Student: The target is a DUF1090 domain-containing protein from Pseudoalteromonas.

Target sequence: MINIFSKYKVIPTTAGILFMLSSTSLAASLACSDLTGCEKKFFEIESQLAIAKEHGNKYKVEGLKKALHAAKSNCSEKTLKEDLLEKINDANNDIAEYEEDLLDAKQADESDKVSKYQKKITAEKLKLKNLKDELGKIN

Starting minibinder: MTFQELMREFARAVEMSPEELAARADELLAEFQRFVDEEDDEDTRSAGQYLYRALTSRVARAREALQ

The two are predicted to dock like this:
Amino acid sequence: MINIFSKYKVIPTTAGILFMLSSTSLAASLACSDLTGCEKKFFEIESQLAIAKEHGNKYKVEGLKKALHAAKSNCSEKTLKEDLLEKINDANNDIAEYEEDLLDAKQADESDKVSKYQKKITAEKLKLKNLKDELGKIN
Amino acid sequence: MTFQELMREFARAVEMSPEELAARADELLAEFQRFVDEEDDEDTRSAGQYLYRALTSRVARAREALQ
Repeated sequence: MINIFSKYKVIPTTAGILFMLSSTSLAASLACSDLTGCEKKFFEIESQLAIAKEHGNKYKVEGLKKALHAAKSNCSEKTLKEDLLEKINDANNDIAEYEEDLLDAKQADESDKVSKYQKKITAEKLKLKNLKDELGKIN
Repeated sequence: MTFQELMREFARAVEMSPEELAARADELLAEFQRFVDEEDDEDTRSAGQYLYRALTSRVARAREALQ
């Protein structure tokens, strides 16, 4: 049985062991929000590697070293930029499609569909803004 | 200090108000820089360097918010 409070607190239980993941996982997540692209991927692996070394877990250390090598071989600023540009293009295409669907729903007087497509457009425009902001951090 | 302890320090810094973070910025940045300077393990040092850069960015944002 897994208790809900593992993110922020150590809570001993009679039925099992609550693993303390919250503060380490939170710090990694927050540091990732300040990192971009390849740095984020490398940090996620390197932080786990550092912790595994501190705990003396030699087999986890070896696996994480292989994962880090693979990530550094496959991740470059150019690849991340190309991926972001593709996602931006896809978001623009999706917005255009939703705007067309919205117009059709308005013409058909389908109020539930109008609301659905308005929400999808709003969400996709936010996604687009975030992608453009992310691209700007690379440059 | 261990890398796990450094990550907990970072989490606490993120939860600070702009006023508190700006007040403690020099102390915190020096502590993170010291961890990086003293760490002999390349992978652990690299992870610490990422935290240092993230902290520097947050300090800059906190100082800007107070202007």

Tutor: All structures and binding outcomes here are computed predictions, not measurements.

Student: The first design is Q4T+D43A. The binder's Q4 touches the target's I51 and hydrogen-bonds to E54 and H55. Its D43 touches target L49 and forms a salt bridge with K53, but lies near E46. What happens?

Tutor: The predicted effect is positive, and this becomes the working design. T4 keeps the backbone hydrogen bond to E54 and adds another to that residue, while A43 still touches L49. Relieving repulsion from E46 may outweigh the lost salt bridge, though neither change can be credited alone.

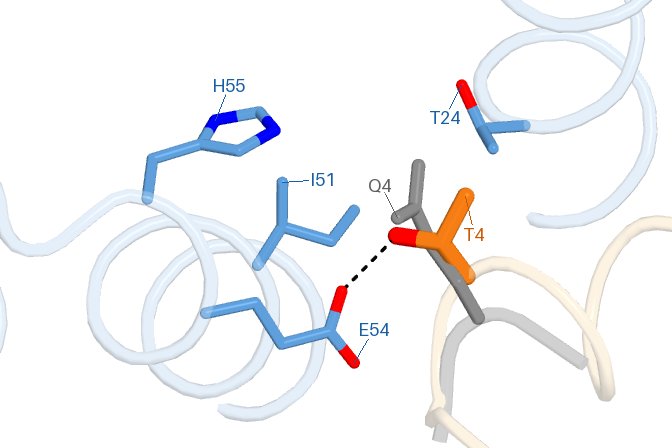
Q4T with target T24, I51, E54 and H55, showing the old side chain in gray, the new in orange and target residues in blue. Only one of the repeated predictions is pictured each time, with dashes for its possible hydrogen bonds; some don't hold up in repeat predictions, and the text doesn't count them.

Student: What about M7L+R8D in the first helix? M7 rests against target T24, A27 and A28, while R8 grazes M20 and S23.

Tutor: It scores about the same, so the working design stays. L7 retains T24 and A27, and D8 remains peripheral, which may explain why reversing the charge is tolerated.

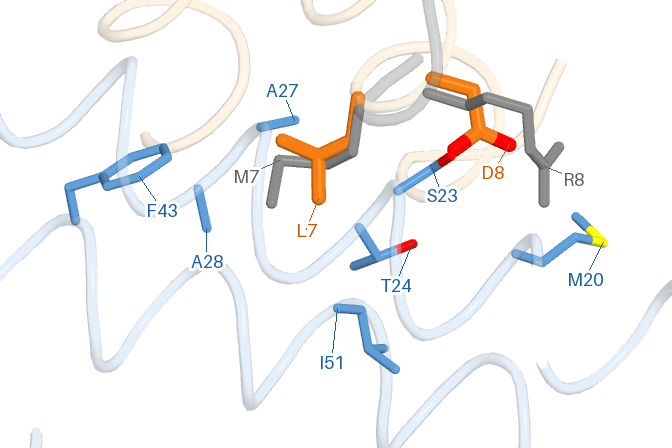
M7L+R8D with target M20, S23, T24, A27 and A28.

Student: In the third helix, R61 forms a salt bridge with target D34. How does R61K fare?

Tutor: Computed binding is essentially unchanged, and the change is left behind. K61 hardly reaches D34, suggesting that this bridge is dispensable, perhaps because binder R58 also pairs with D34.

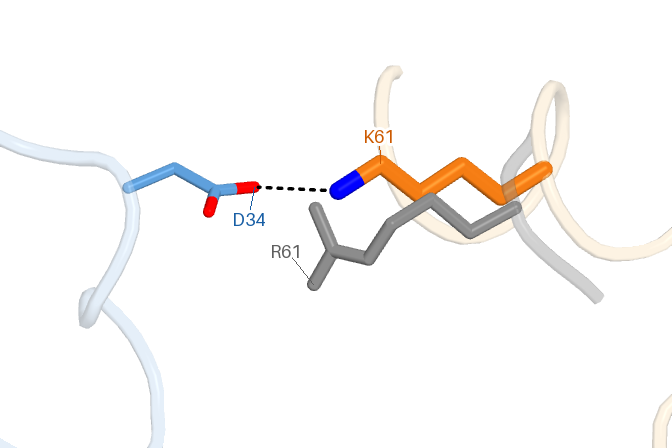
R61K beside target D34.

Student: And L51K, where the leucine lies against target F43?

Tutor: That scores far below the working design. K51 still touches F43, but binder M7 shifts from target A27 and A28 to F43, and binder F10 loses A31. Placing a charge in this hydrophobic patch probably costs too much in lost hydration.

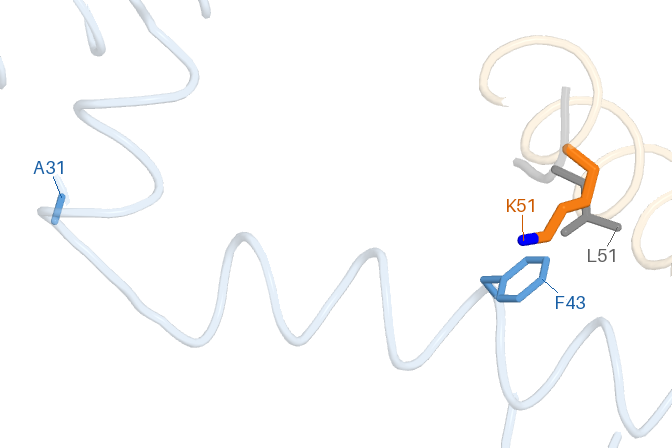
L51K with target A31 and F43.

Student: Next is V14A+A54E. V14 touches target L30, and A54 touches D34.

Tutor: Computed binding goes down sharply, with no reliable placement of the binder. Alanine may cover L30 poorly, and glutamate may repel D34. Either or both could be responsible.

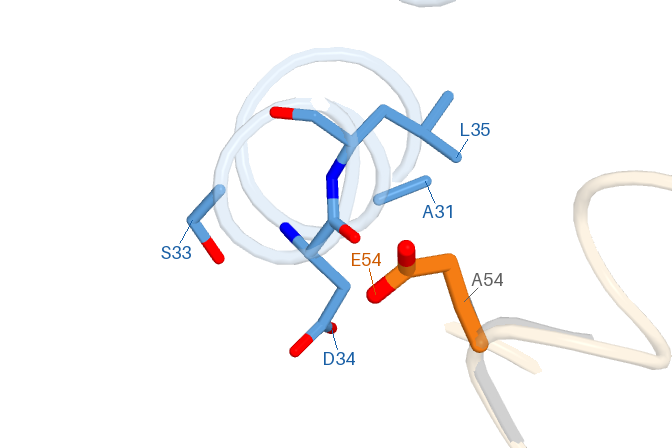
A54E laid onto the earlier design's pose, with target A31, S33, D34 and L35.

Student: What of F3N+A47F? F3 lies on target S47 and A50, with a backbone hydrogen bond to E54. A47 sits against target F43 and E46.

Tutor: This is expected to be a much weaker binder, and no convincing complex emerges. Plausibly asparagine gives up useful aromatic packing, while phenylalanine crowds a space suited to alanine.

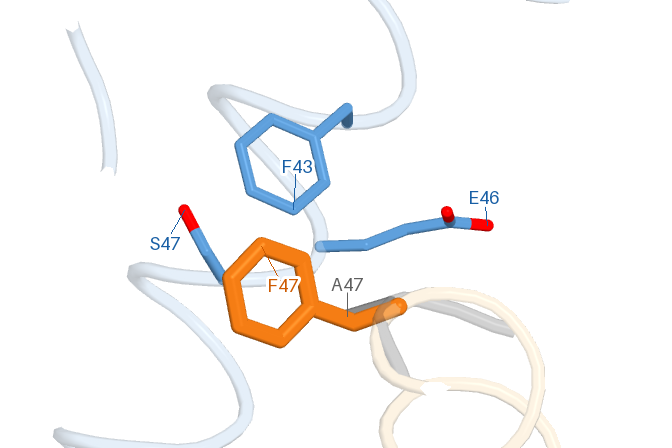
A47F laid onto the earlier design's pose, with target F43, E46 and S47.

Student: Binder S46 hydrogen-bonds to target E46, and binder R53 has a salt bridge with E39. What does S46R+R53H do?

Tutor: The predicted effect is negative. R46 gains a salt bridge with E46 but approaches the target's positive K72, and H53 has no steady partner. The new bridge seems insufficient to offset that repulsion and the lost E39 pairing.

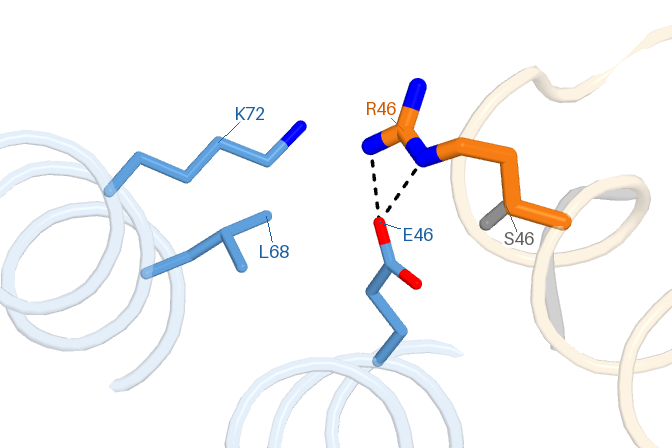
S46R with target E46, L68 and K72.

Student: How about M7G+E15S? M7 contacts target T24, A27 and A28, and E15 only brushes L26.

Tutor: It scores roughly level with the working design, which is kept. G7 scarcely touches A27, and S15 makes no lasting contact. Binder F3 gains target F43, which might compensate, but the methionine appears less important than its contacts suggest.

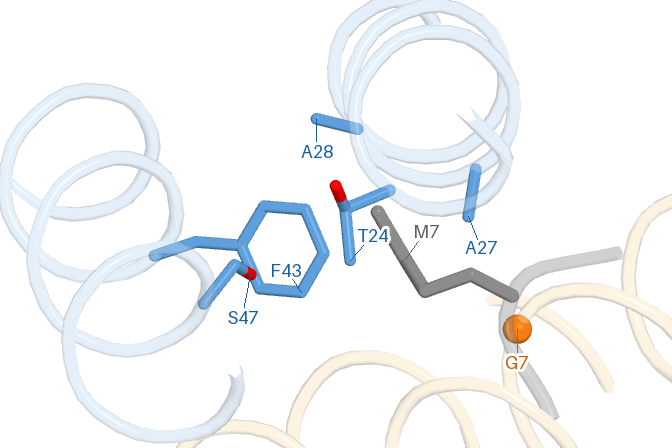
M7G with target T24, A27, A28, F43 and S47.

Student: Then A54I, at the alanine touching target D34?

Tutor: Computed binding goes up, and A54I joins the working design. Isoleucine keeps D34 and also reaches target A31 and L35. The larger nonpolar side chain probably fills space that alanine leaves empty, without bringing a charge near D34.

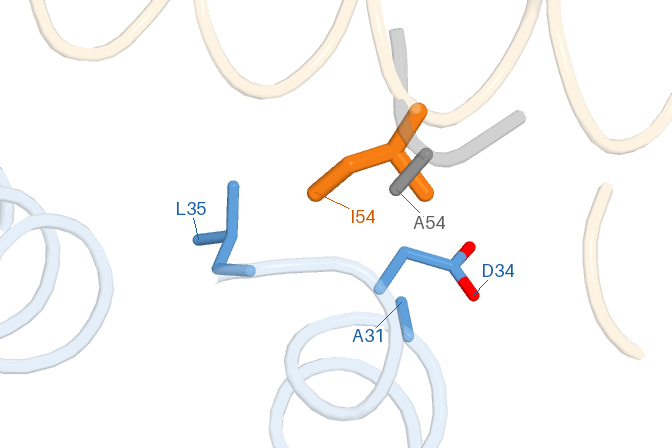
A54I with target A31, D34 and L35.

Student: D41, in a binder loop, lies against target K53 and forms a salt bridge with it. What follows from D41A?

Tutor: The predicted effect is strongly negative, and the binder has no dependable position. Alanine cannot pair with K53, so the aspartate may be anchoring this end of the interface.

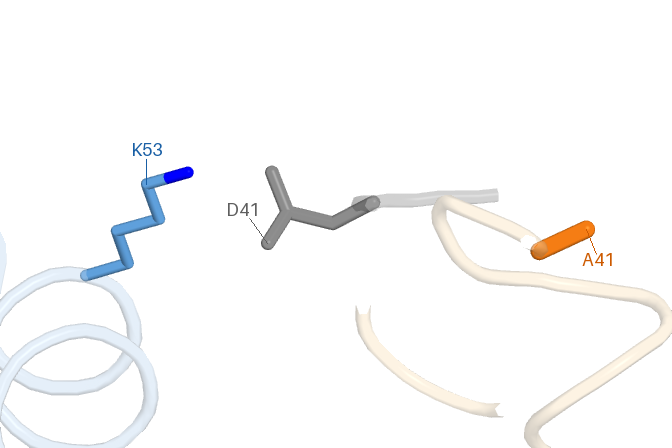
D41A laid onto the earlier design's pose, beside target K53.

Student: And F3P? It replaces the residue that covers target S47 and A50 and has a backbone hydrogen bond to E54.

Tutor: It scores far below the working design, without a trustworthy bound structure. Proline lacks both the aromatic ring and a backbone NH. Ring loss is shared with the earlier F3N design, making lost packing a reasonable explanation.

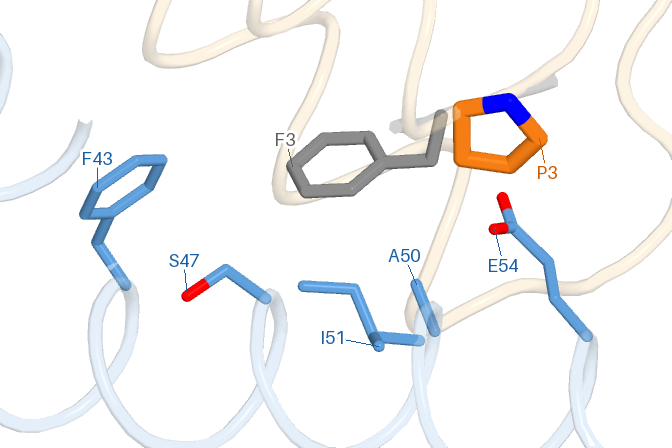
F3P laid onto the earlier design's pose, with target F43, S47, A50, I51 and E54.

Student: What about T4F+D41P? T4 hydrogen-bonds to target E54, and D41 pairs with K53.

Tutor: A much weaker binder is expected, and its placement is uncertain. Phenylalanine has no hydroxyl for E54, and proline has no charge for K53. Given D41A, losing the aspartate could suffice, so this says little about T4F.

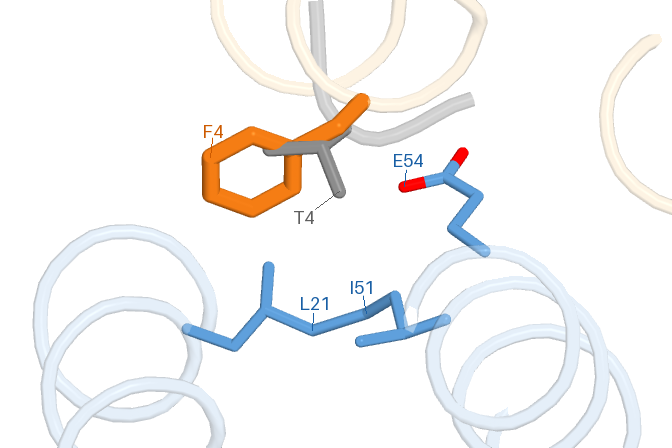
T4F laid onto the earlier design's pose, with target L21, I51 and E54.

Student: D41Y puts a large side chain with a hydroxyl in place of that same partner of target K53. How does it do?

Tutor: Computed binding goes down steeply, again with no well-defined complex. Neither bulk nor a hydroxyl appears to replace the aspartate. Its negative charge probably matters, though it may also shape the loop.

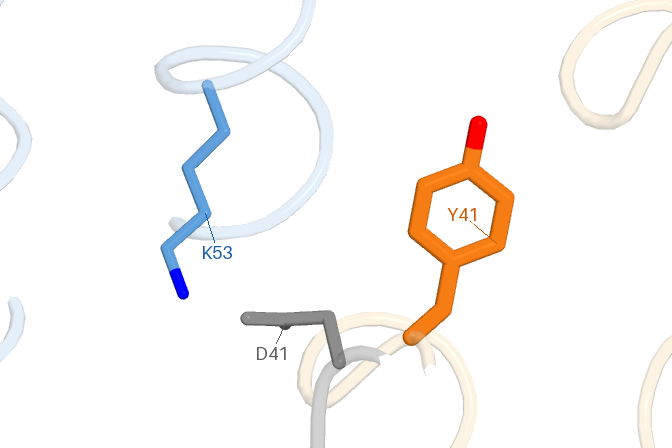
D41Y laid onto the earlier design's pose, beside target K53.

Student: In the working design, E15 has no steady contact with the target. What does E15Q give?

Tutor: It is expected to be a stronger binder and becomes the working design. Q15 settles against target L30, as does binder F10. Binder T4 gains T24 and R8 hydrogen-bonds to S23, while T2 loses E54. A neutral amide is probably easier than a charged group to place beside leucine.

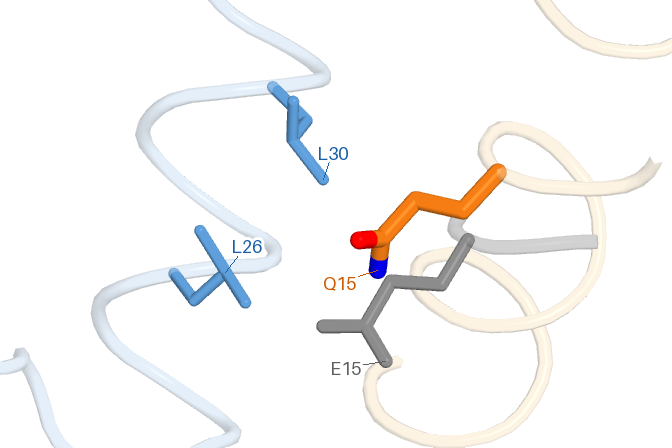
E15Q with target L26 and L30.

Student: Next comes Y50R+I54N. Y50 lies against target E39 and F43, and I54 against A31, D34 and L35.

Tutor: The predicted effect is large and negative. R50 keeps F43 and forms a salt bridge with target E46, but N54 only skims its neighbors. The first helix also loses contacts with target S23, T24 and F43, though it regains one with E54. The added bridge apparently cannot make up for poorer packing.

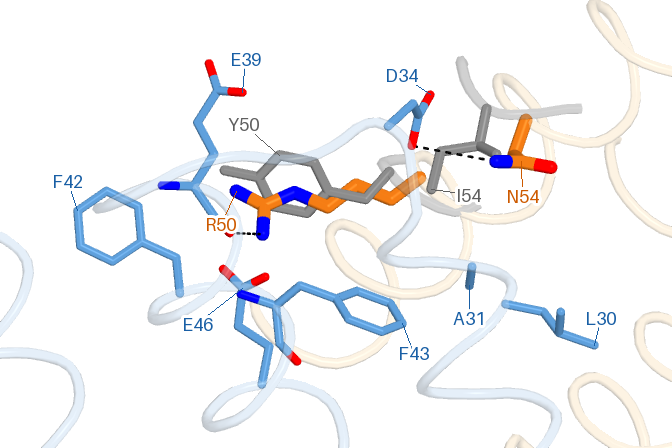
Y50R+I54N with target L30, A31, D34, E39, F42, F43 and E46.

Student: What does L51K do in the current working design, where L51 still touches target F43?

Tutor: Once more, computed binding goes far down. The binder is modelled in a different position, with K51 hydrogen-bonding to target N93 and forming a salt bridge with E97. This fits the idea that lysine is poorly suited to the patch around F43.

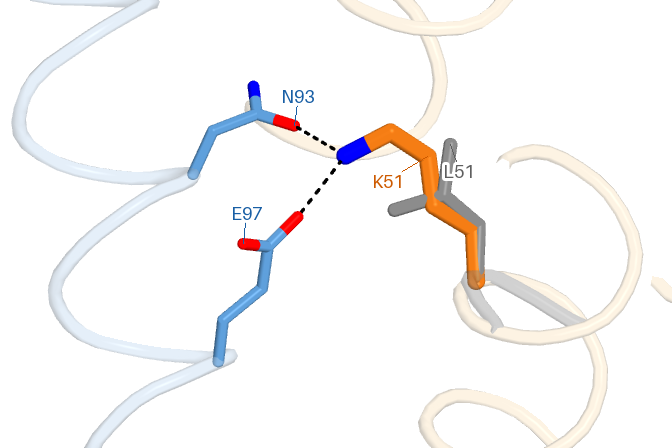
L51K with target N93 and E97, the old binder laid onto the new pose.

Student: And F10L+A11R? F10 covers target L30 and A31, and A11 meets A27.

Tutor: That design scores far below the working one. L10 keeps only L30, and R11 touches L26 instead of A27. Among other shifts, binder M7 trades target A28 and F43 for L26. Shrinking one side chain while enlarging its neighbor may spoil the helix's fit, but their effects cannot be separated.

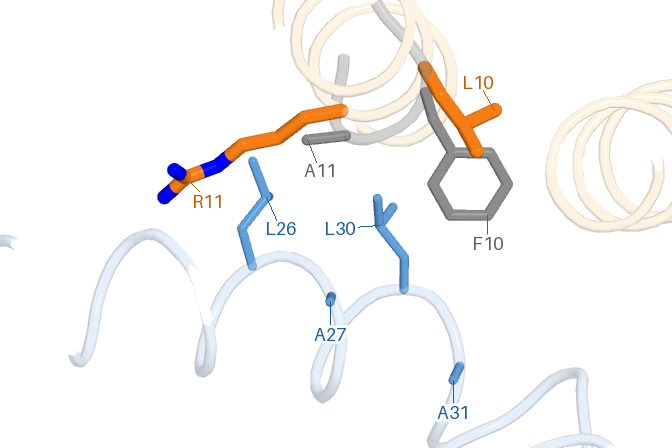
F10L+A11R with target L26, A27, L30 and A31.

Student: How about A47T, at the alanine against target F43 and E46?

Tutor: It is expected to be a far weaker binder. T47 keeps F43 but touches target S47 in place of E46. That swap alone hardly explains so large a drop. Together with the A47F design, it suggests there is little room beyond a methyl group.

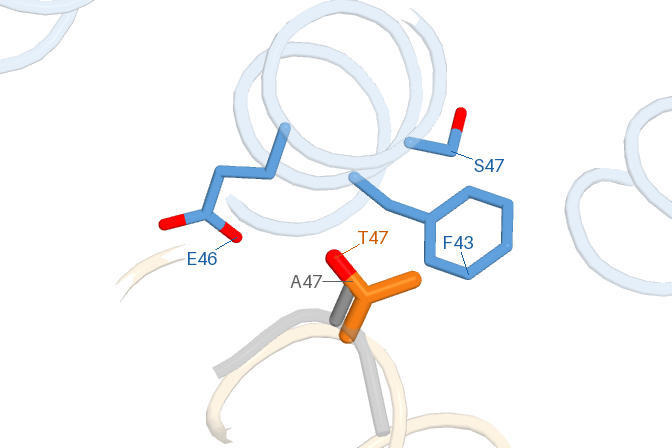
A47T with target F43, E46 and S47.

Student: Which design is best overall?

Tutor: The one carrying Q4T+E15Q+D43A+A54I. It scores far above the start, and its interface is predicted with confidence.

Final sequence: MTFTELMREFARAVQMSPEELAARADELLAEFQRFVDEEDDEATRSAGQYLYRILTSRVARAREALQ

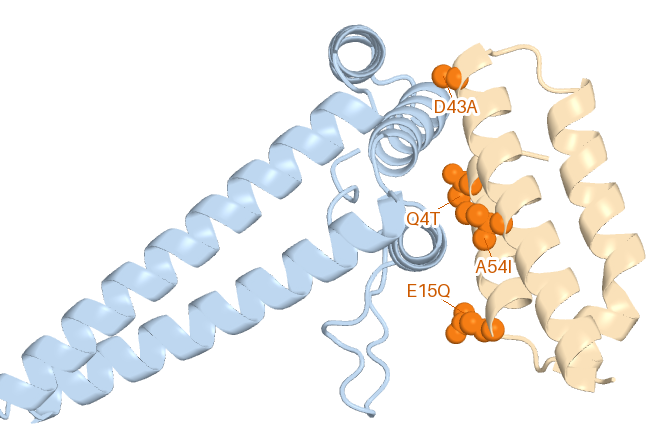
The whole final complex, with the target pale blue, the binder pale orange and side chains that differ from the start as orange spheres.

Student: So what does this target want from a binder?

Tutor: The predictions favor close nonpolar packing from the binder's third helix: a small A47 and a hydrophobic L51 against target F43, and a larger I54 reaching A31 and L35. In the first helix, they favor aromatic F3 over target S47 and A50, and neutral Q15 beside L30. Binder F10, A11, V14 and Y50 also look worth keeping, though that rests on paired changes.

Among polar contacts, the clearest preference is for binder D41 opposite target K53. Paired changes also support T4 bonding to target E54, uncharged A43 and S46 near target E46, and R53 facing target E39. Binder positions 7, 8 and 61 appear more forgiving. The predictions argue against removing the aspartate at 41 or the ring at 3, enlarging 47, putting lysine at 51 and, less certainly, making 54 polar or acidic.